# Changing a minibinder against a thioredoxin domain

A binder that settles against the edge of a β-sheet has a mixed chemical problem to solve. It must satisfy backbone groups that would otherwise bond to water, cover greasy side chains, and accommodate nearby charges. The target here was a thioredoxin domain-containing protein from the virilis group, whose site combined strand residues, a methionine-bearing helix and several charged side chains. All structures and binding outcomes below were computed, not measured.

Target sequence: MPTVRTVSGFNKRLEAAKNKVVVLDFYARNSKPCQDIDQLVQTLEYKYASKAIIIKVNVDKFDELVDEYRVRSMPTFVFLKCNHNVAKIIGADEHKLTRMMAEMCETE

Starting binder, 65 residues: SEEQLLETLRKVLRNPELGDRDSADSLRREVDKMEDPEKKREAERLIERLERRVEAKERAEAANQ

This is the structural model for those sequences.
Amino acid sequence: MPTVRTVSGFNKRLEAAKNKVVVLDFYARNSKPCQDIDQLVQTLEYKYASKAIIIKVNVDKFDELVDEYRVRSMPTFVFLKCNHNVAKIIGADEHKLTRMMAEMCETE
Amino acid sequence: SEEQLLETLRKVLRNPELGDRDSADSLRREVDKMEDPEKKREAERLIERLERRVEAKERAEAANQ
Repeated sequence: MPTVRTVSGFNKRLEAAKNKVVVLDFYARNSKPCQDIDQLVQTLEYKYASKAIIIKVNVDKFDELVDEYRVRSMPTFVFLKCNHNVAKIIGADEHKLTRMMAEMCETE
Repeated sequence: SEEQLLETLRKVLRNPELGDRDSADSLRREVDKMEDPEKKREAERLIERLERRVEAKERAEAANQ
């Protein structure tokens, strides 16, 4: 899963997403909560690949987006629809992450 | 597009699990940049509703402290 390292690369990933849900996964490498939820993130990425993309943002190496999205703790998941910020999940809350992915990606 | 912004605002309003303070602030900035006056008027009505919803949630949290 590619990690975004520049603002230009981030903008290109957003443009390529078109109508898909974009999930920004703000993480720190040495964070136990980030490590604990990583397998679920990979599972959700695979499950919803046709409806969503997950962009990993390493906050230790790329902090410009941290300020833009007001991220204060890791992990934080920010949900974008058509490049608009629509939701945020703070912390390694597996049930909430799973429910929000379903809400954003599934239709009736 | 400005039509996509309108649809996003409608989706957020329909789903109370969406639309935290940070998303509302971000959406307000996008509405302020809109150029089509008719779409902007509609978007302003929608974002005002979202901002009131966020304020109500914040007041409820403050009252429980």

The binder approached with its first two helices and the loop between them. Below, residues numbered up to 65 belong to the binder, and all higher numbers belong to the target. At each step, a script made one or two changes to the parent, meaning the best design so far.

Step 1. Gln4Asn + Glu17Lys altered a first-helix residue that grazed target Cys82 and a loop residue that formed a salt bridge with target Arg99. Judged against the parent, the predicted hold was neither firmer nor looser, and the starting design stayed. Asn4 brushed Cys82 and His84, while Lys17 only skimmed Met100. Tolerance of a charge reversal suggested that the salt bridge was worth little.

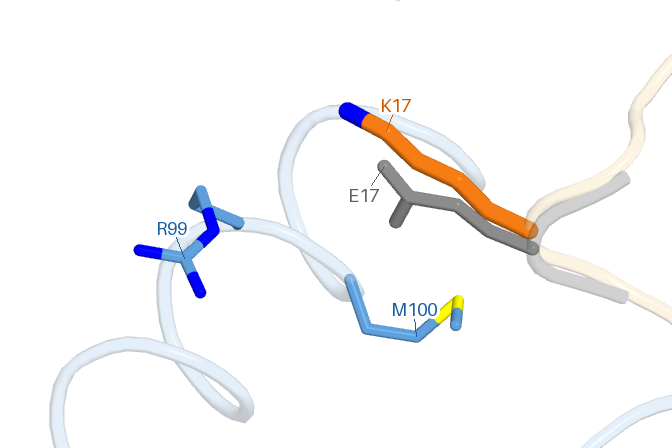
Glu17Lys beside target Arg99 and Met100, with the old side chain gray, the new one orange and target residues blue, as in all close-ups. Each close-up shows one of several predicted models, with close polar atoms joined by dashes; the text follows the consensus of the predictions, so the two can differ.

Step 2. Glu17Leu + Glu30His replaced the same salt-bridging glutamate and a second-helix residue resting on target His84. The pair seemed to enhance predicted affinity and became the parent. Leu17 lay against Arg99 and Glu103, and His30 kept the His84 contact. Long charged side chains have hydrocarbon stems that leucine can cover, which may have helped, although either change could have supplied the gain.

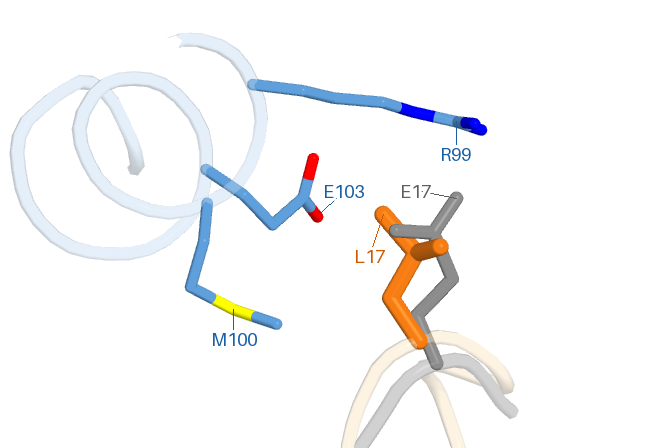
Glu17Leu with target Arg99, Met100 and Glu103.

Step 3. Leu5Ala + Asp20Ser shortened a leucine that leaned on target His84 and an aspartate hydrogen-bonded to the backbone of target Lys88. This greatly weakened predicted binding and was dropped. Ala5 hardly reached His84, and Ser20 kept only a glancing contact with Lys88. Both nonpolar cover and a hydrogen bond had gone, so the cost could not be divided between them.

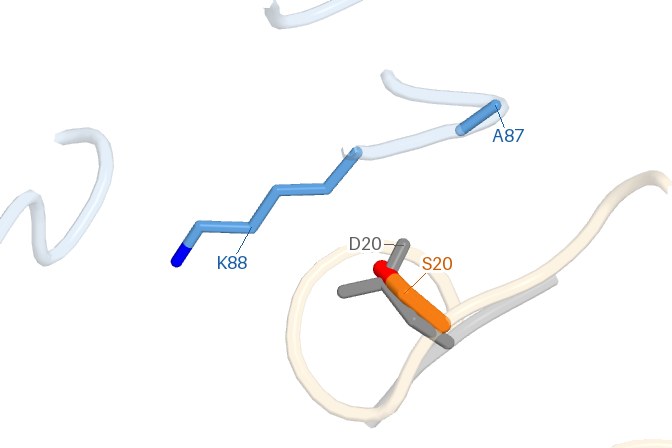
Asp20Ser near target Ala87 and Lys88.

Step 4. Gly19Phe + Ser23Tyr put rings at two small positions. Gly19 had made a backbone-to-backbone hydrogen bond with target Val86, and Ser23 had nestled against Asn85 and Val86. Bearing these changes, the binder was predicted to bind far less strongly, and the parent stayed. No reliable bound arrangement emerged. Where two chains approach closely enough to pair backbones, there is probably little room for rings.

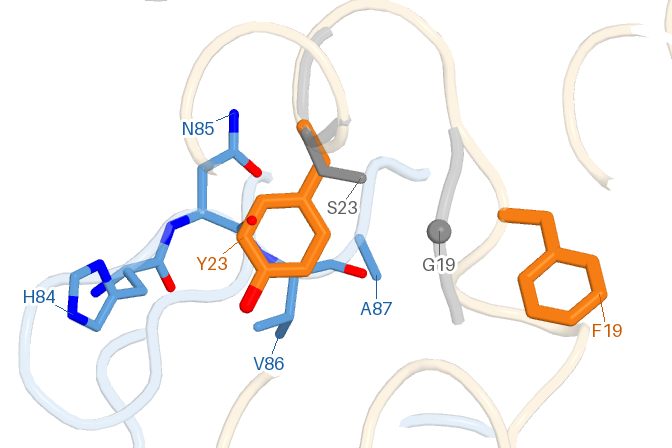
Ser23Tyr + Gly19Phe laid onto the parent's pose, beside target His84, Asn85, Val86 and Ala87.

Step 5. Ser23Leu changed only the serine facing target Asn85 and Val86. The model returned severely impaired binding, and the change was discarded. The binder could not be placed with confidence. This time the loss belonged to position 23 alone, and the likely explanation was that a branched, greasy side chain did not fit a snug, partly polar spot.

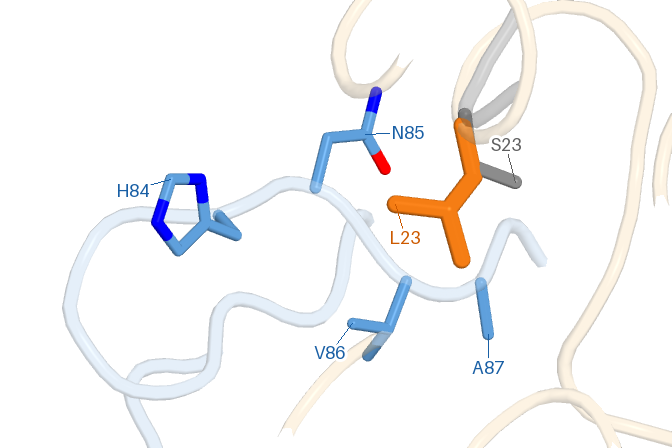
Ser23Leu laid onto the parent's pose, beside target His84, Asn85, Val86 and Ala87.

Step 6. Lys11Arg + Ser23Phe changed a first-helix lysine that skimmed target Thr107, along with the serine against Asn85 and Val86. The predicted hold was much looser than the parent's, so neither was kept. Again there was no dependable pose. Given step 5, crowding at position 23 was a sufficient explanation, leaving the effect of the conservative arginine change unknown.

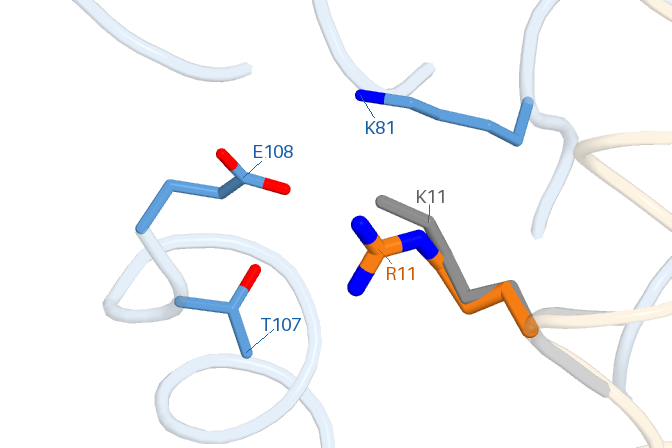
Lys11Arg laid onto the parent's pose, near target Lys81, Thr107 and Glu108.

Step 7. Leu18Phe + Leu27Ile replaced a loop leucine lying on target Met100 and Met104 and a second-helix leucine lying on His84. The pair seemed to diminish predicted affinity sharply and was dropped. Phe18 kept both methionines and added Glu103, which binder Asn15 no longer lay against. Ile27 left His84 and only brushed Asn85. Isoleucine branches nearer the backbone than leucine and may have been the wrong shape, though neither change was isolated.

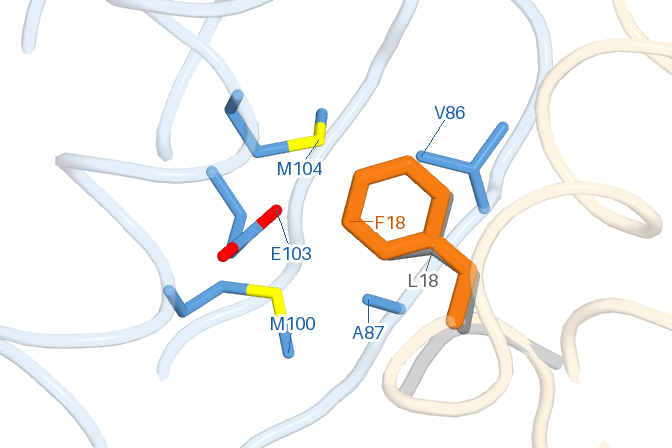
Leu18Phe among target Val86, Ala87, Met100, Glu103 and Met104.

Step 8. Leu27Met + Arg29Pro changed the leucine on target His84 and an arginine close to the like charge of target Arg70. This weakened predicted binding, and the parent stayed. Met27 still met His84, while Pro29 had no lasting target contact. Ser23 gained a hydrogen bond to the Asn85 backbone, but Asp20 lost its bond to Lys88. Proline cannot donate a helical hydrogen bond, so distortion may have outweighed any relief from repulsion.

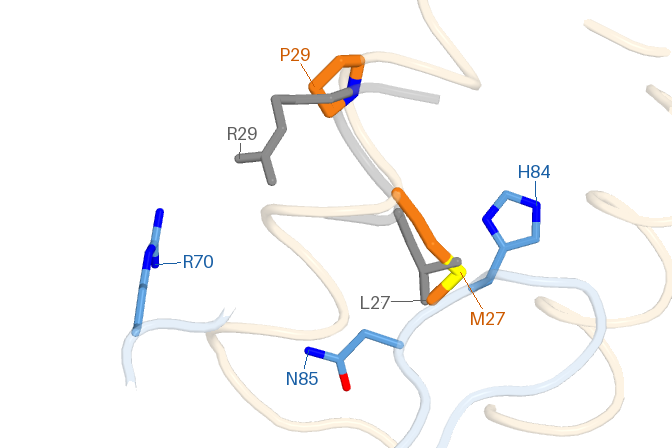
Leu27Met + Arg29Pro with target Arg70, His84 and Asn85.

Step 9. Val12Tyr + Leu18Ala enlarged a valine resting on target Val86 and trimmed the leucine covering Met100 and Met104. With these changes the binder was expected to bind much less strongly, and it was set aside. Its position on the target was uncertain. Tyrosine may have crowded the strand, alanine may have left the methionines uncovered, or both.

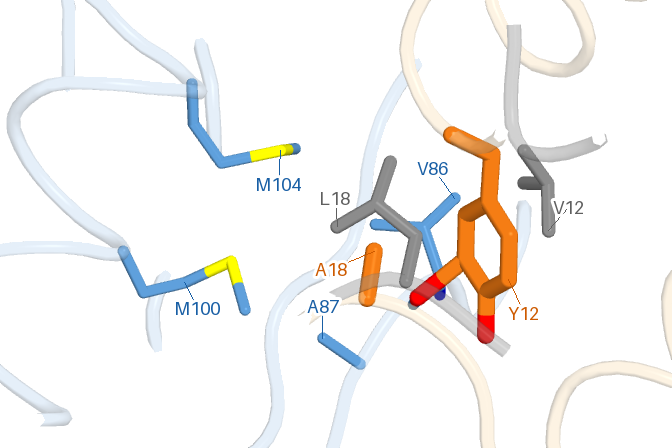
Val12Tyr + Leu18Ala near target Val86, Ala87, Met100 and Met104.

Step 10. Leu27Ile + Arg29Trp revisited the leucine against target His84 and the arginine near Arg70. The calculation indicated impaired binding, and the parent remained. Ile27 again slipped off His84 and grazed Asn85, while Trp29 found no steady partner. As in step 8, removing the like charge did not yield a net gain, and here the lost His84 contact was a plausible cost.

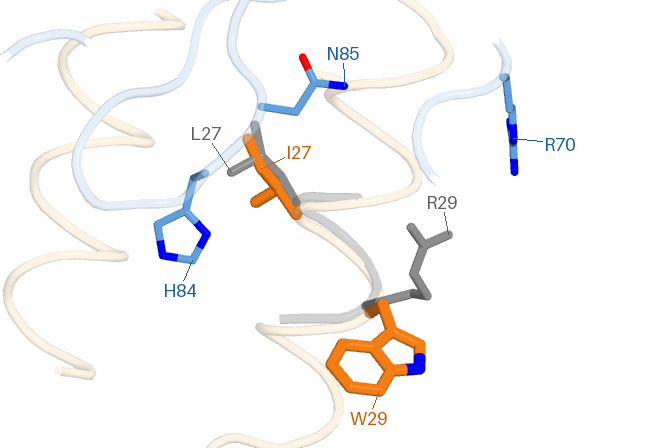
Leu27Ile + Arg29Trp with target Arg70, His84 and Asn85.

Step 11. Leu17Trp + Asp25Pro replaced the leucine on target Arg99 and Glu103 and an aspartate salt-bridged to Arg70. The modelled hold was looser than the parent's, and the pair was dropped. Trp17 spread across Lys96, Arg99, Met100 and Glu103, and binder Lys11 gained a hydrogen bond to the Thr107 backbone. However, Asn15 stopped resting on Glu103, and Pro25 had no stable contact. A lost salt bridge and a proline in the helix could have masked any benefit from tryptophan.

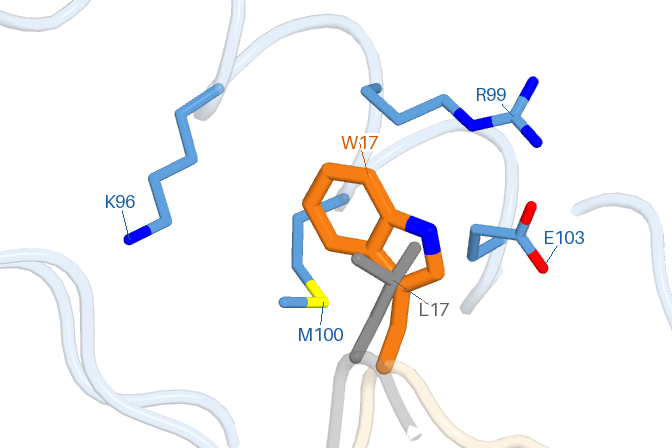
Leu17Trp with target Lys96, Arg99, Met100 and Glu103.

Step 12. Leu17Asp + Ser26Leu changed that same leucine on target Arg99 and Glu103, plus a serine at the fringe of Asn85. Predicted affinity seemed to fall steeply, so the parent stayed. No trustworthy complex was obtained. Glutamate and lysine had both been accommodated at position 17, so charge alone was an unlikely cause. Aspartate's short reach or leucine's bulk beside the strand may have been responsible.

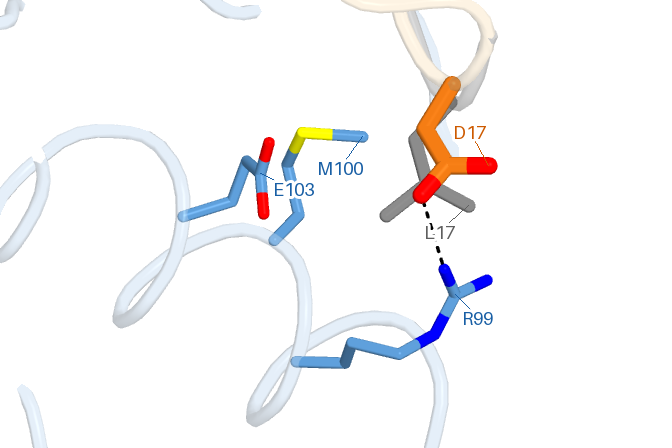
Leu17Asp near target Arg99, Met100 and Glu103.

Step 13. Thr8Ser + Ser23Ala removed a methyl from the threonine against target His84 and the hydroxyl from the serine against Asn85 and Val86. These changes greatly weakened computed binding and were discarded. Ser8 hydrogen-bonded to His84 and Ala23 kept the serine's neighbors, but Asp20 lost its bond to the Lys88 backbone. Such modest shifts did not fully explain the drop, though they hinted that smallness alone might not suffice at position 23.

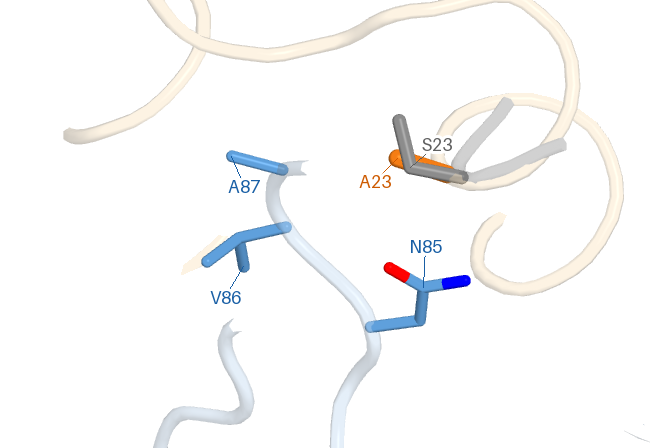
Ser23Ala against target Asn85, Val86 and Ala87.

Step 14. Leu5Asn + Thr8Gln put amides at two first-helix positions that both pressed on target His84. Carrying them, the binder was predicted to bind far less strongly and was not kept. The model found no convincing placement. Amides are costly to strip of water, so they probably made a poorer seat for the histidine ring.

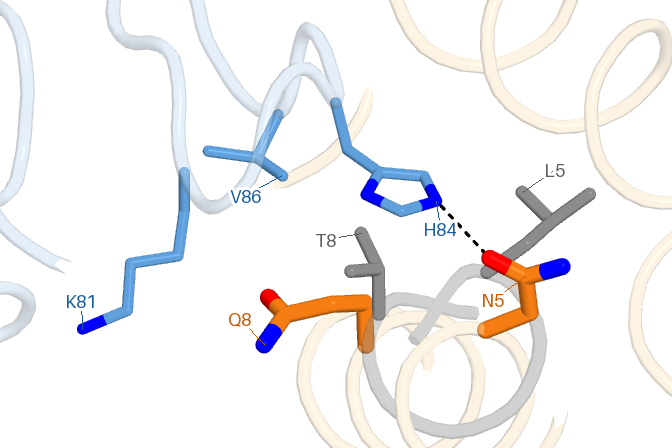
Thr8Gln + Leu5Asn near target Lys81, His84 and Val86.

Step 15. Leu27Glu introduced a charge in place of the second-helix leucine on target His84. The prediction was badly impaired binding, and the parent stayed. The bound pose was unresolved. As a lone change, this showed that position 27 mattered, probably because a carboxylate there would be partly buried without adequate compensation.

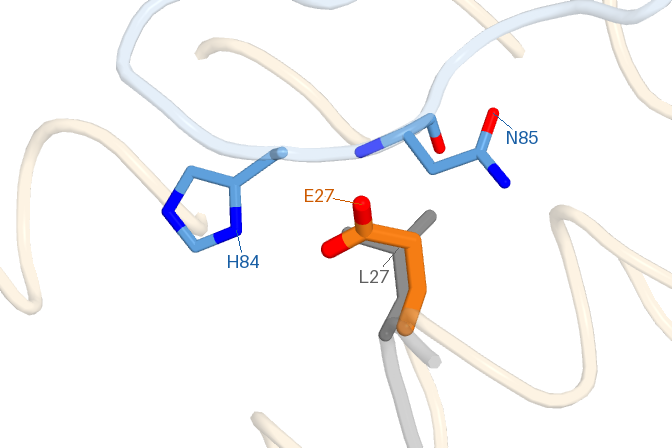
Leu27Glu beside target His84 and Asn85.

Step 16. Lys11Phe + Leu18Phe replaced the lysine grazing target Thr107 and the leucine on Met100 and Met104. The predicted hold was firmer, and this variant became the parent. Phe11 lay against Lys81 and Met104, while Phe18 covered Ala87, Met100, Glu103 and Met104. Flexible methionines mold well around aromatic rings, which plausibly explained the gain. Phe18 had also appeared in the step 7 loss, so its value could not be separated from the accompanying change.

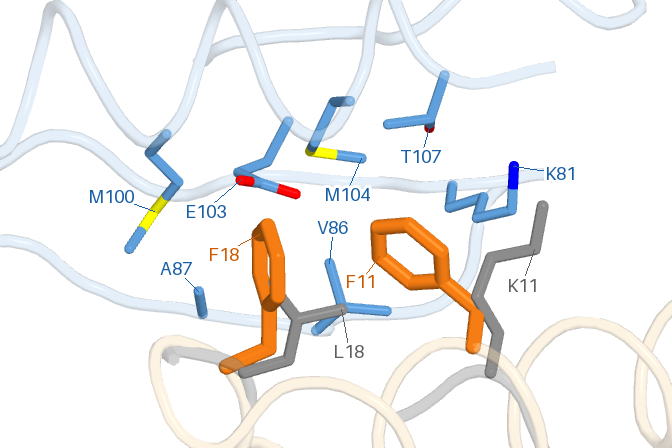
Leu18Phe + Lys11Phe among target Lys81, Val86, Ala87, Met100, Glu103, Met104 and Thr107.

Step 17. Asn15Arg lengthened a loop residue that hydrogen-bonded to target Glu103. It seemed to enhance predicted affinity and was carried forward into a new parent. Arg15 hydrogen-bonded to Thr107 instead. The gain belonged to this change alone, but trading one bond for another did not obviously explain it. A positive charge near the acidic end of the target may have helped.

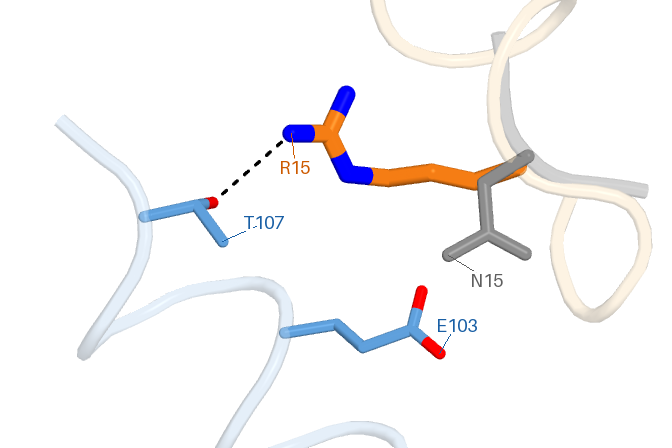
Asn15Arg with target Glu103 and Thr107.

Step 18. Arg15Thr + Gly19Glu changed the arginine bonded to target Thr107 and the glycine paired with the Val86 backbone. The pair weakened predicted binding drastically and was dropped. No credible docked structure remained. Threonine was probably too short to stand in for arginine, and glutamate may have obstructed the close backbone approach.

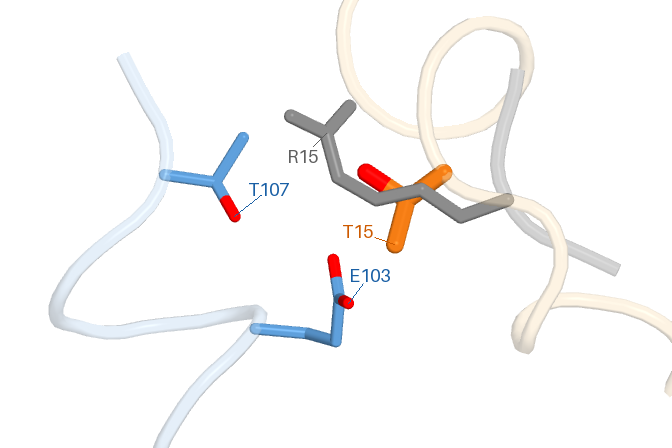
Arg15Thr near target Glu103 and Thr107.

Step 19. Gly19Asn + Leu27Asn replaced the glycine bonded to target Val86 and the leucine on His84. With both asparagines, the binder was expected to bind much less strongly, and the parent stayed. Asn27 hydrogen-bonded to the Asn85 backbone, and Ser23 gained bonds to Asn85 and the Ala87 backbone. However, Asn19 lost steady contact and Asp20 let go of Lys88. The new bonds apparently could not replace the original strand pairing and leucine packing.

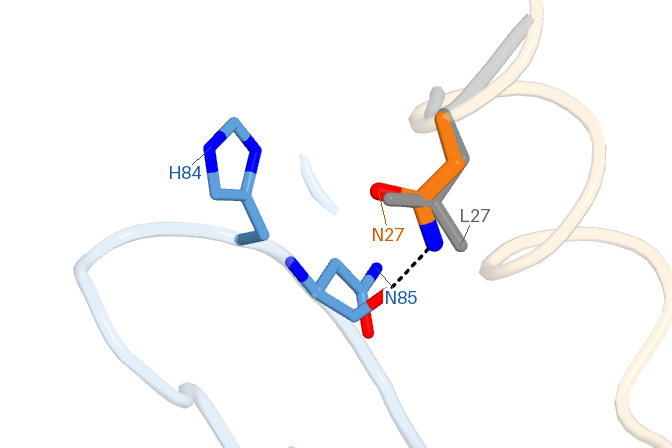
Leu27Asn beside target His84 and Asn85.

The best design overall was the one from step 17, carrying Lys11Phe + Asn15Arg + Glu17Leu + Leu18Phe + Glu30His. Its predicted binding was far better than that of the start, and its interface was modelled with confidence.

Final sequence: SEEQLLETLRFVLRRPLFGDRDSADSLRRHVDKMEDPEKKREAERLIERLERRVEAKERAEAANQ

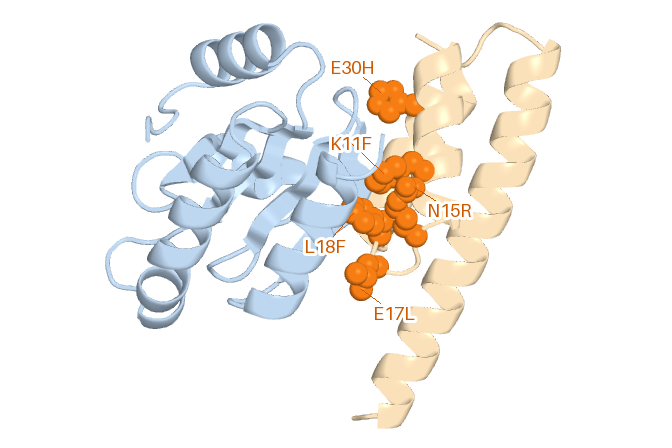
The whole final complex, with the target pale blue, the binder pale orange and side chains that differ from the start as orange spheres.

The predictions favor a close, precise fit along the target strand. That means Gly19 pairing with the Val86 backbone, Val12 against its side chain, Ser23 beside Asn85 and Asp20 bonded to the Lys88 backbone. Target His84 is best surrounded by Leu5, Thr8, Leu27 and His30. Single changes support serine at 23 and leucine at 27, while the case for the others rests on paired changes and contacts.

Toward the target helix, the predictions favor larger side chains: aromatic rings at 11 and 18 around Met104, leucine at 17 against Arg99, and arginine at 15 reaching Thr107. Acidic residues at 22 and 25 complement target Arg70, with Asp22 also pairing with Lys88, although Asp22 was never varied.

They disfavor bulk at 19 or 23, polar replacements around His84 at 5 and 27, and proline in the second helix. Extra hydrogen bonds were no guarantee of better predicted binding when existing packing or backbone bonds were lost.